# Designing a minibinder against a Flavobacterium DUF3892 protein

The target is a DUF3892 domain-containing protein from Flavobacterium.

Target sequence: MRTTHQIRFVKKTNQTKCNEKISHIGGINPDGSTWEISQQEAIKGMESGKWMFYLNCNEEFSRVLVAVSPDAEKYLKTELDYLDLSLLLLLPDYPYEVKLG

Starting binder: MEEAIRKLLAKARRAKAEGMDLRPYRRRLALVLAIVRNNPVFTPEQRRRGLEILEETRRVLYGN

Folding the sequences together gives this model.
């Protein structure tokens, strides 16, 4: 049975290639705990039918998809990524509170 | 987040200046607003700053 999960944060890299910009995705479980997995693990789970991911946009949501870069590398995008604007890159980084300011 | 939102504002300004159909940009604004308002991982400062830029974006897309 496929489970569905909302992505709430992404761990980003300094890389410029679209398939390399995100290292990990993550979210918050109903009990308040967090989950985090690598982009490649997420893709593997999606392709095996184990997981589906989405972003919540009020009464609308954007499904996460597996895409193929010009270099034939798999990466994650959303079905509402248009106008050269990535919804995944909008998300905050890992939920780590920076106390040093 | 702020960088991504400023990119949306810049594209909205360009689209308006060029007389393009603004409906895709308005739809994008709604999606981004929902994410910024509802995602608990954003800090209050990040949310406030993002919403300020998004309000300017709204004025560009809906003001004539």
């Amino acid at each position: 049975m496929r489970t569905t999960h909302q992505i709430r944060f992404v761990k980003k890299t300094n890389q410029t290639k679209c398939n390399e910009k995100i290292s990990h995705i993550g979210g918050i479980n109903p009990d308040g705990s967090t989950w985090e997995i690598s982009q490649q693990e997420a893709i593997k789970g999606m392709e095996s039918g184990k997981w589906m991911f989405y972003l919540n946009c009020n009464e609308e949501f954007s499904r996460v998809l597996v895409a193929v870069s010009p270099d034939a590398e798999k990466y994650l995008k959303t079905e509402l990524d248009y106008l050269d604007l990535s919804l995944l890159l909008l998300l905050p980084d890992y939920p780590y509170e920076v106390k040093l300011g | 987040m702020e960088e991504a939102i400023r990119k949306l504002l810049a594209k909205a300004r360009r689209a308006k200046a060029e007389g393009m159909d603004l409906r895709p940009y308005r739809r994008r604004l709604a999606l981004v607003l929902a994410i910024v308002r509802n995602n608990p991982v954003f800090t209050p400062e990040q949310r406030r700053r993002g919403l300020e830029i998004l309000e300017e974006t709204r004025r560009v897309l809906y003001g004539n």

All structures and effects on binding here are computed, and none has been tested by experiment.

## Round 1: I5V

Does shortening a side chain in the binder's first helix matter? I5V leaves predicted binding essentially unchanged. Isoleucine rests against target L90, while valine, one carbon smaller, only grazes it. Other contacts shift in both directions, and the starting sequence remains the working design.

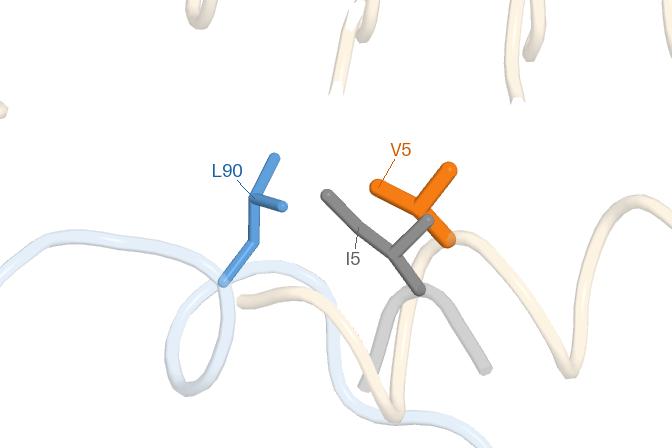
Binder mutation I5V beside target L90, with the old side chain gray, the new one orange and target residues blue. Only one of the repeated predictions is pictured each time, with dashes for its possible hydrogen bonds; some don't hold up in repeat predictions, and the text doesn't count them.

## Round 2: A34V

What about a slightly larger residue in the second helix? A34V is predicted to impair binding. Alanine sits against target C57 and N58, and with valine the binder has no reliable placement. A branched side chain may be too bulky here, and valine also suits helices less well.

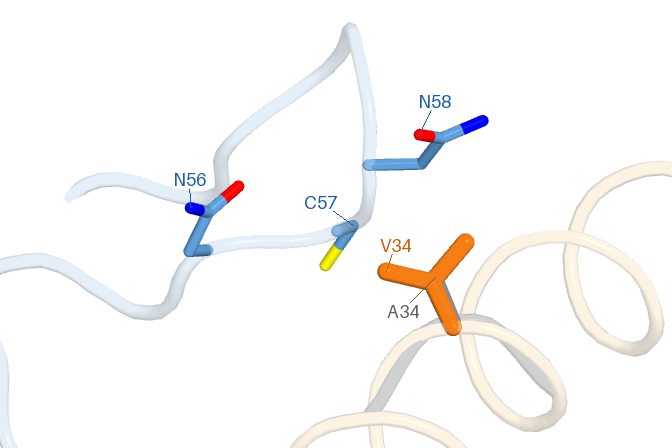
A34V laid onto the earlier pose, near target N56, C57 and N58.

## Round 3: A4R

How does a long, charged residue fare in the first helix? The calculation disfavors A4R. Alanine's methyl group meets target L90, whereas the arginine variant cannot be docked with confidence. Charge beside a nonpolar surface is a plausible cause.

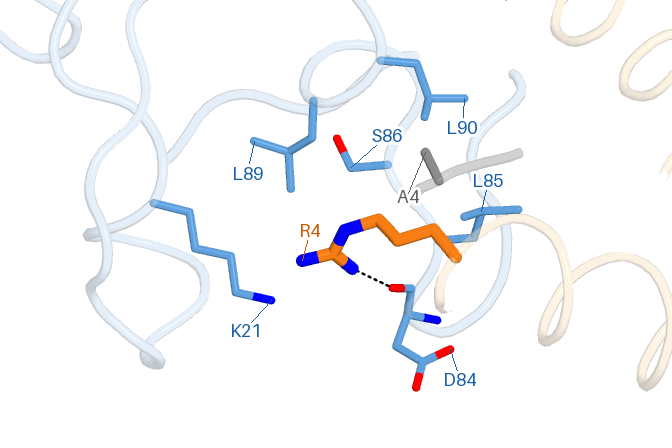
A4R with target K21, D84, L85, S86, L89 and L90.

## Round 4: P40Y

What happens if the loop after the second helix gains an aromatic ring? P40Y is predicted to impair binding severely. Proline lies against target R8, and no convincing complex emerges with tyrosine. Proline's rigid backbone may shape this loop, or tyrosine may simply not fit.

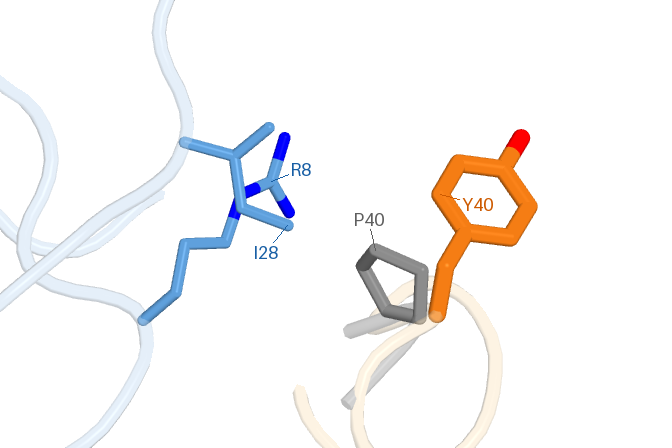
P40Y laid onto the earlier pose, near target R8 and I28.

## Round 5: P24Y and R27F

And aromatics near the start of the second helix? Together, P24Y and R27F are disfavored by the calculation. Both original residues only brush target Y82, with the proline also near target L83. The variant's placement is uncertain, so neither new contacts nor individual blame can be assigned.

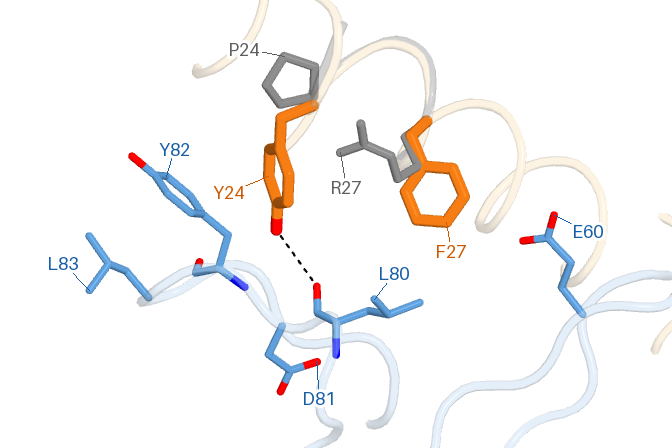
P24Y and R27F with target E60, L80, D81, Y82 and L83.

## Round 6: Y25T and R27H

What do smaller polar residues do in that stretch? Predicted binding suffers with Y25T and R27H. Binder Y25 leans on target L83, and R27 skims target Y82. Losing the tyrosine's broad surface could matter, but the model finds no dependable pose and the mutations are not separated.

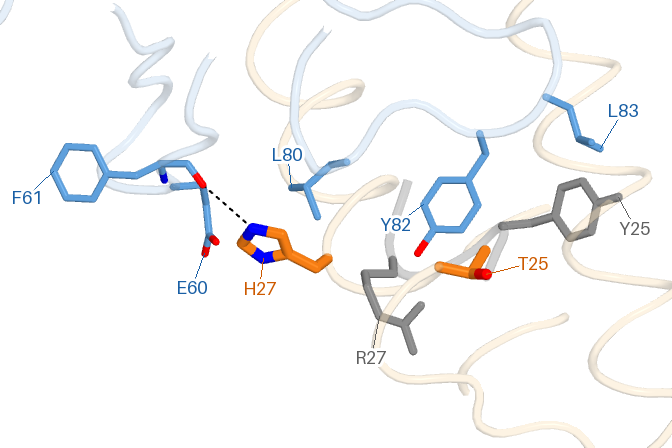
Y25T and R27H with target E60, F61, L80, Y82 and L83.

## Round 7: M1G and A34W

Suppose one residue shrinks while another grows? M1G with A34W is predicted to impair binding, and the complex becomes poorly defined. Glycine removes the side chain that touches target L90, while tryptophan puts great bulk where alanine meets target C57 and N58. Crowding would agree with round 2, though either mutation could contribute.

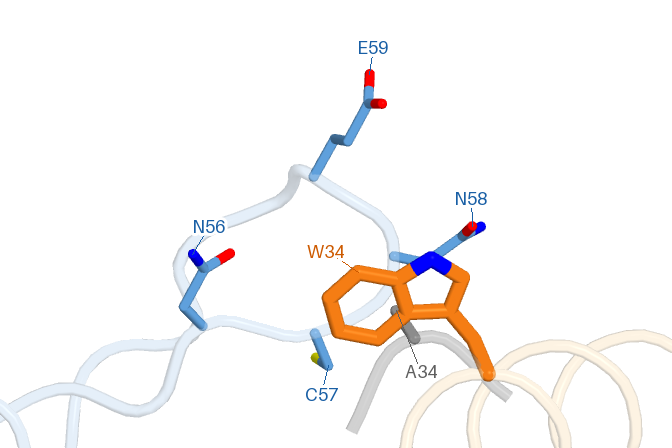
A34W with target N56, C57, N58 and E59.

## Round 8: V32L and A34E

How about leucine and glutamate in the second helix? The calculation goes against V32L with A34E and gives no trustworthy pose. Binder V32 originally touches target L90, and A34 faces target C57 and N58. Every replacement of A34 has fared worse, which casts suspicion on the glutamate without clearing the leucine.

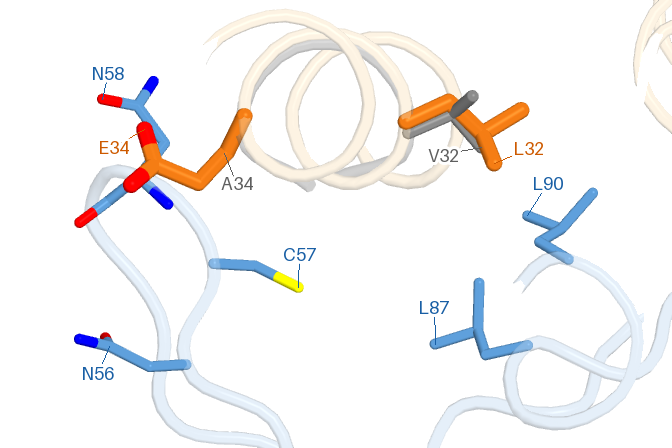
V32L and A34E with target N56, C57, N58, L87 and L90.

## Round 9: V41L

What does an extra carbon do in the loop? V41L is predicted to improve binding. Valine touches target F9, P92 and P95; leucine keeps these and also reaches target R8 and I28, apparently filling this largely nonpolar patch better. Elsewhere, binder K11 gains a salt bridge to target D84, while some packing on target L85 is lost. V41L joins the working design.

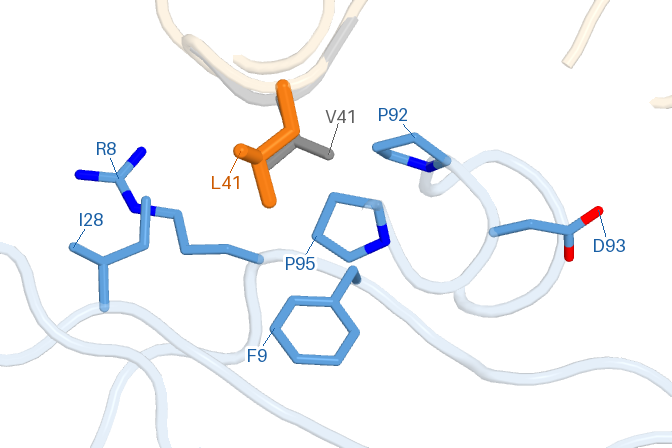
V41L with target R8, F9, I28, P92, D93 and P95.

## Round 10: A30Y

What if another alanine in the second helix becomes tyrosine? A30Y is disfavored by the calculation. Alanine rests on target E60, but tyrosine merely skims target N58. Binder R27 loses its salt bridge to E60, and binder K11 and Y25 leave target Y82. The ring seems to shift the interface while adding little packing itself.

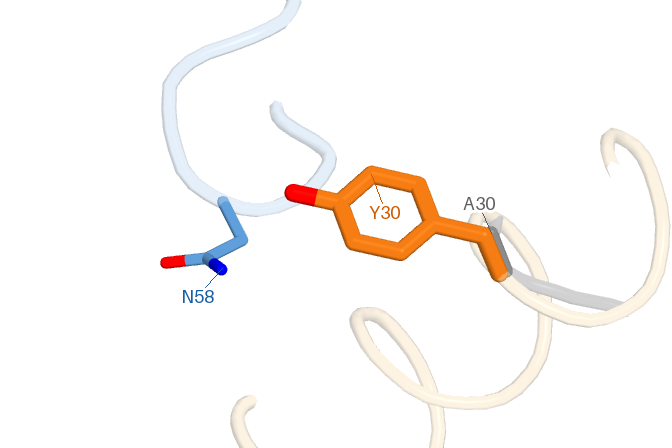
A30Y near target N58, with the old binder laid onto the new pose.

## Round 11: K7I and L31M

What follows from a mutation in each helix? K7I with L31M brings a large predicted loss of binding, with no secure pose. Binder K7 hydrogen-bonds to the backbone of target D84 and packs against target L85; isoleucine's side chain cannot make that bond. Binder L31 nestles among target N56, E60, S62 and L80, where flexible methionine might sit less firmly. Either loss could be responsible.

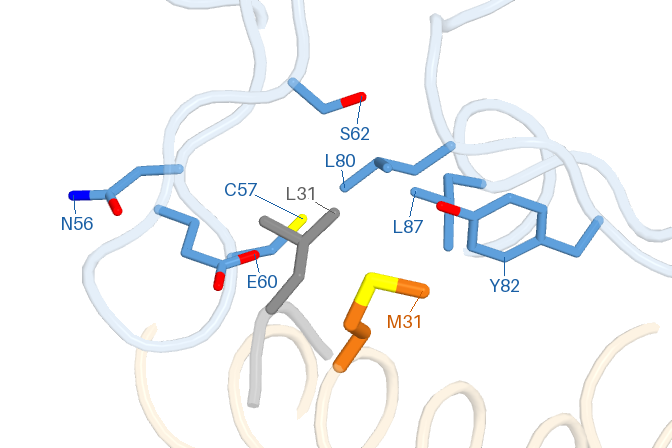
L31M with target N56, C57, E60, S62, L80, Y82 and L87.

## Round 12: L41G

What if position 41 has no side chain? L41G is predicted to impair binding sharply. Glycine gives up leucine's packing on target R8, F9 and I28, and only brushes target P92, P95 and Y96. The order of leucine, then valine, then glycine suggests that filling this patch matters, though glycine may also loosen the loop.

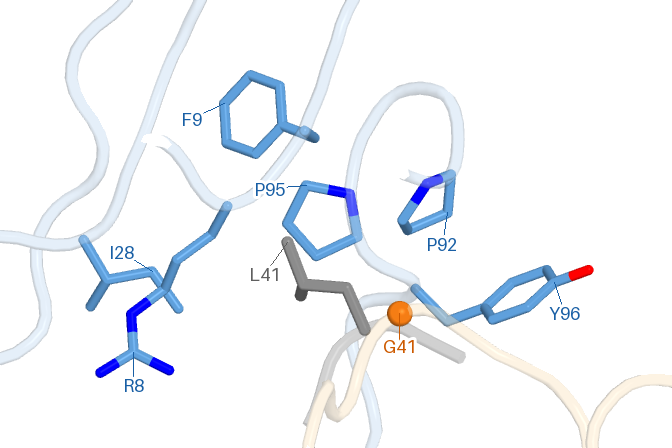
L41G with target R8, F9, I28, P92, P95 and Y96.

## Round 13: V32A

And trimming a side chain in the second helix? The calculation favors V32A, which enters the working design. Alanine has less contact with target L90 than valine does, so local packing does not explain the gain. Elsewhere, binder A4, L8 and I35 pick up target L89, Y82 and L91, respectively, as other contacts fade. Removing valine's branch near the backbone may help the helix form or settle.

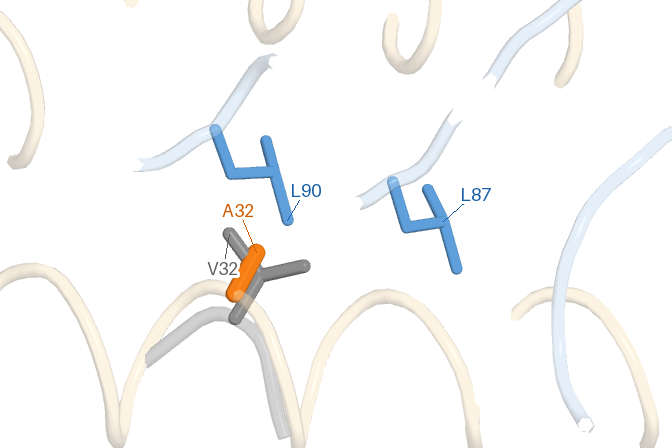
V32A with target L87 and L90.

## Round 14: R28K

Are two positive residues interchangeable? R28K is predicted to impair binding. Arginine hydrogen-bonds to the backbone of target L80 and lies against target Y82. Lysine keeps that bond and adds one to target L85, but packs on target L83 and L87 instead. Binder L8 and K11 also leave Y82, and K11 loses its salt bridge to target D84. Arginine's flat tip may organize this region better.

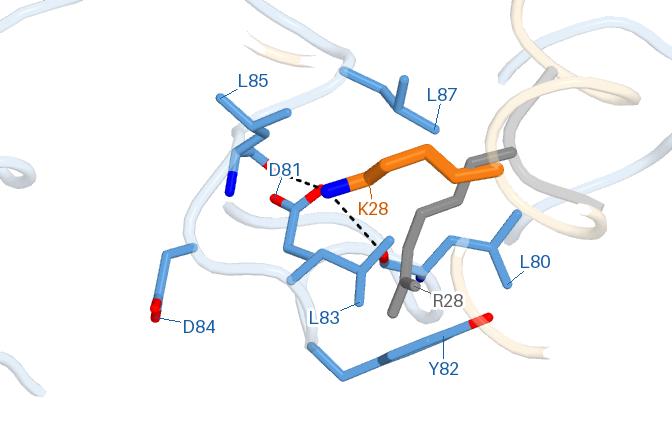
R28K with target L80, D81, Y82, L83, D84, L85 and L87.

## Round 15: A30V and A32Y

What happens when two alanines grow together? A30V with A32Y is favored by the calculation, and both are carried forward. Binder V30 loses alanine's contact with target E60 and finds no lasting partner. Binder Y32 covers target L87 and L90, where alanine hardly reached L90, and binder K7 gains a salt bridge to target D84.

Tyrosine, like alanine, lacks valine's branch near the backbone, and it adds nonpolar surface. It is the likelier contributor, but neither mutation is tested alone.

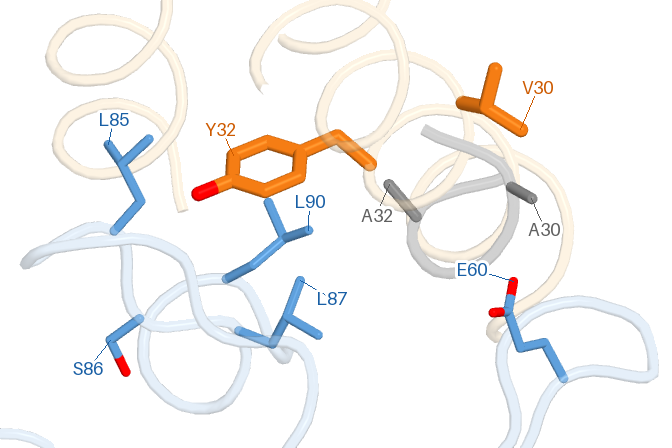
A30V and A32Y with target E60, L85, S86, L87 and L90.

## Round 16: N38G

Does the end of the second helix need its asparagine? N38G makes no appreciable difference to predicted binding. Asparagine only grazes target N58 and glycine has no steady contact, so little seems to be at stake. The working design keeps N38.

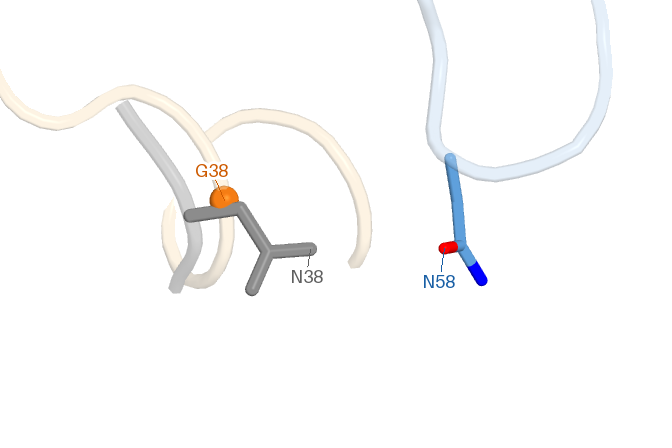
N38G near target N58.

## Round 17: R27Y

What comes of trading a charge for a ring? The calculation is about neutral on R27Y. Arginine's salt bridge to target E60 gives way to faint contact with target E60 and L80, suggesting that this bridge contributes little overall. R27 stays.

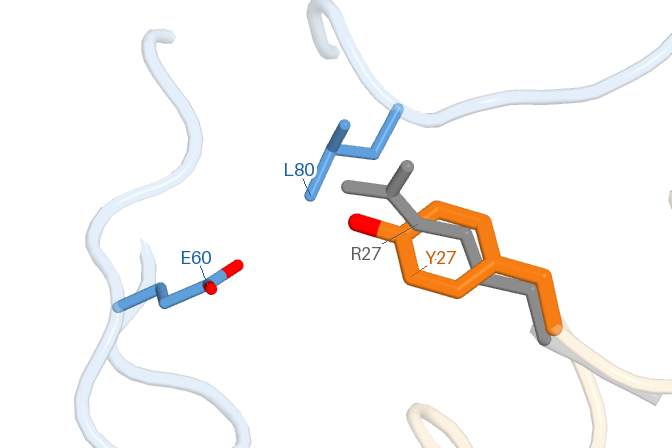
R27Y with target E60 and L80.

## What this target wants from a binder

The best design is that of round 15, carrying A30V, V32Y (by way of alanine) and V41L. It is predicted to bind far better than the start, with a confidently modeled interface.

Final binder: MEEAIRKLLAKARRAKAEGMDLRPYRRRLVLYLAIVRNNPLFTPEQRRRGLEILEETRRVLYGN

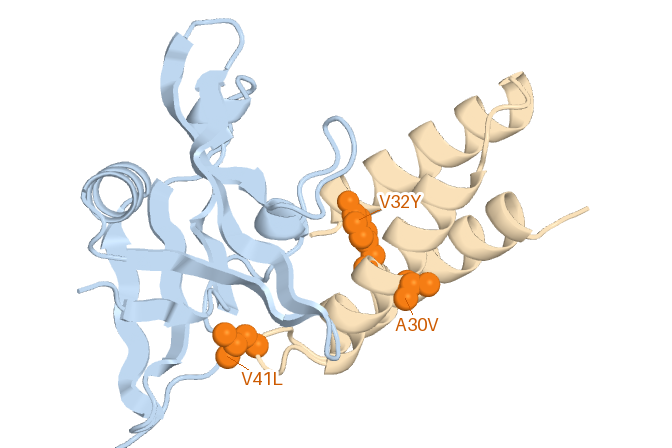
The final complex, with the target pale blue, the binder pale orange and side chains that differ from the start as orange spheres.

The predictions favor nonpolar coverage of two target patches. Binder L41 and F42 cover the one around target F9, L91 and P92, with leucine the best residue tried at 41. Binder A4, I5, L31, Y32 and I35 cover the one spanning target C57, L80, L87 and L90. Tyrosine at 32 is favored in combination with valine at 30.

Polar contacts border this packing. The predictions favor arginine over lysine at binder position 28, against target L80 and Y82. Binder K7 and K11 pair with target D84, and binder N39 bonds to the backbone of target R8, though none is tested alone.

The calculations favor keeping alanine at binder positions 4 and 34 and proline at 40. They disfavor tyrosine at 30 and, strongly, glycine at 41 or the pair K7I and L31M. Binder positions 5, 27 and 38 tolerate the single mutations tried.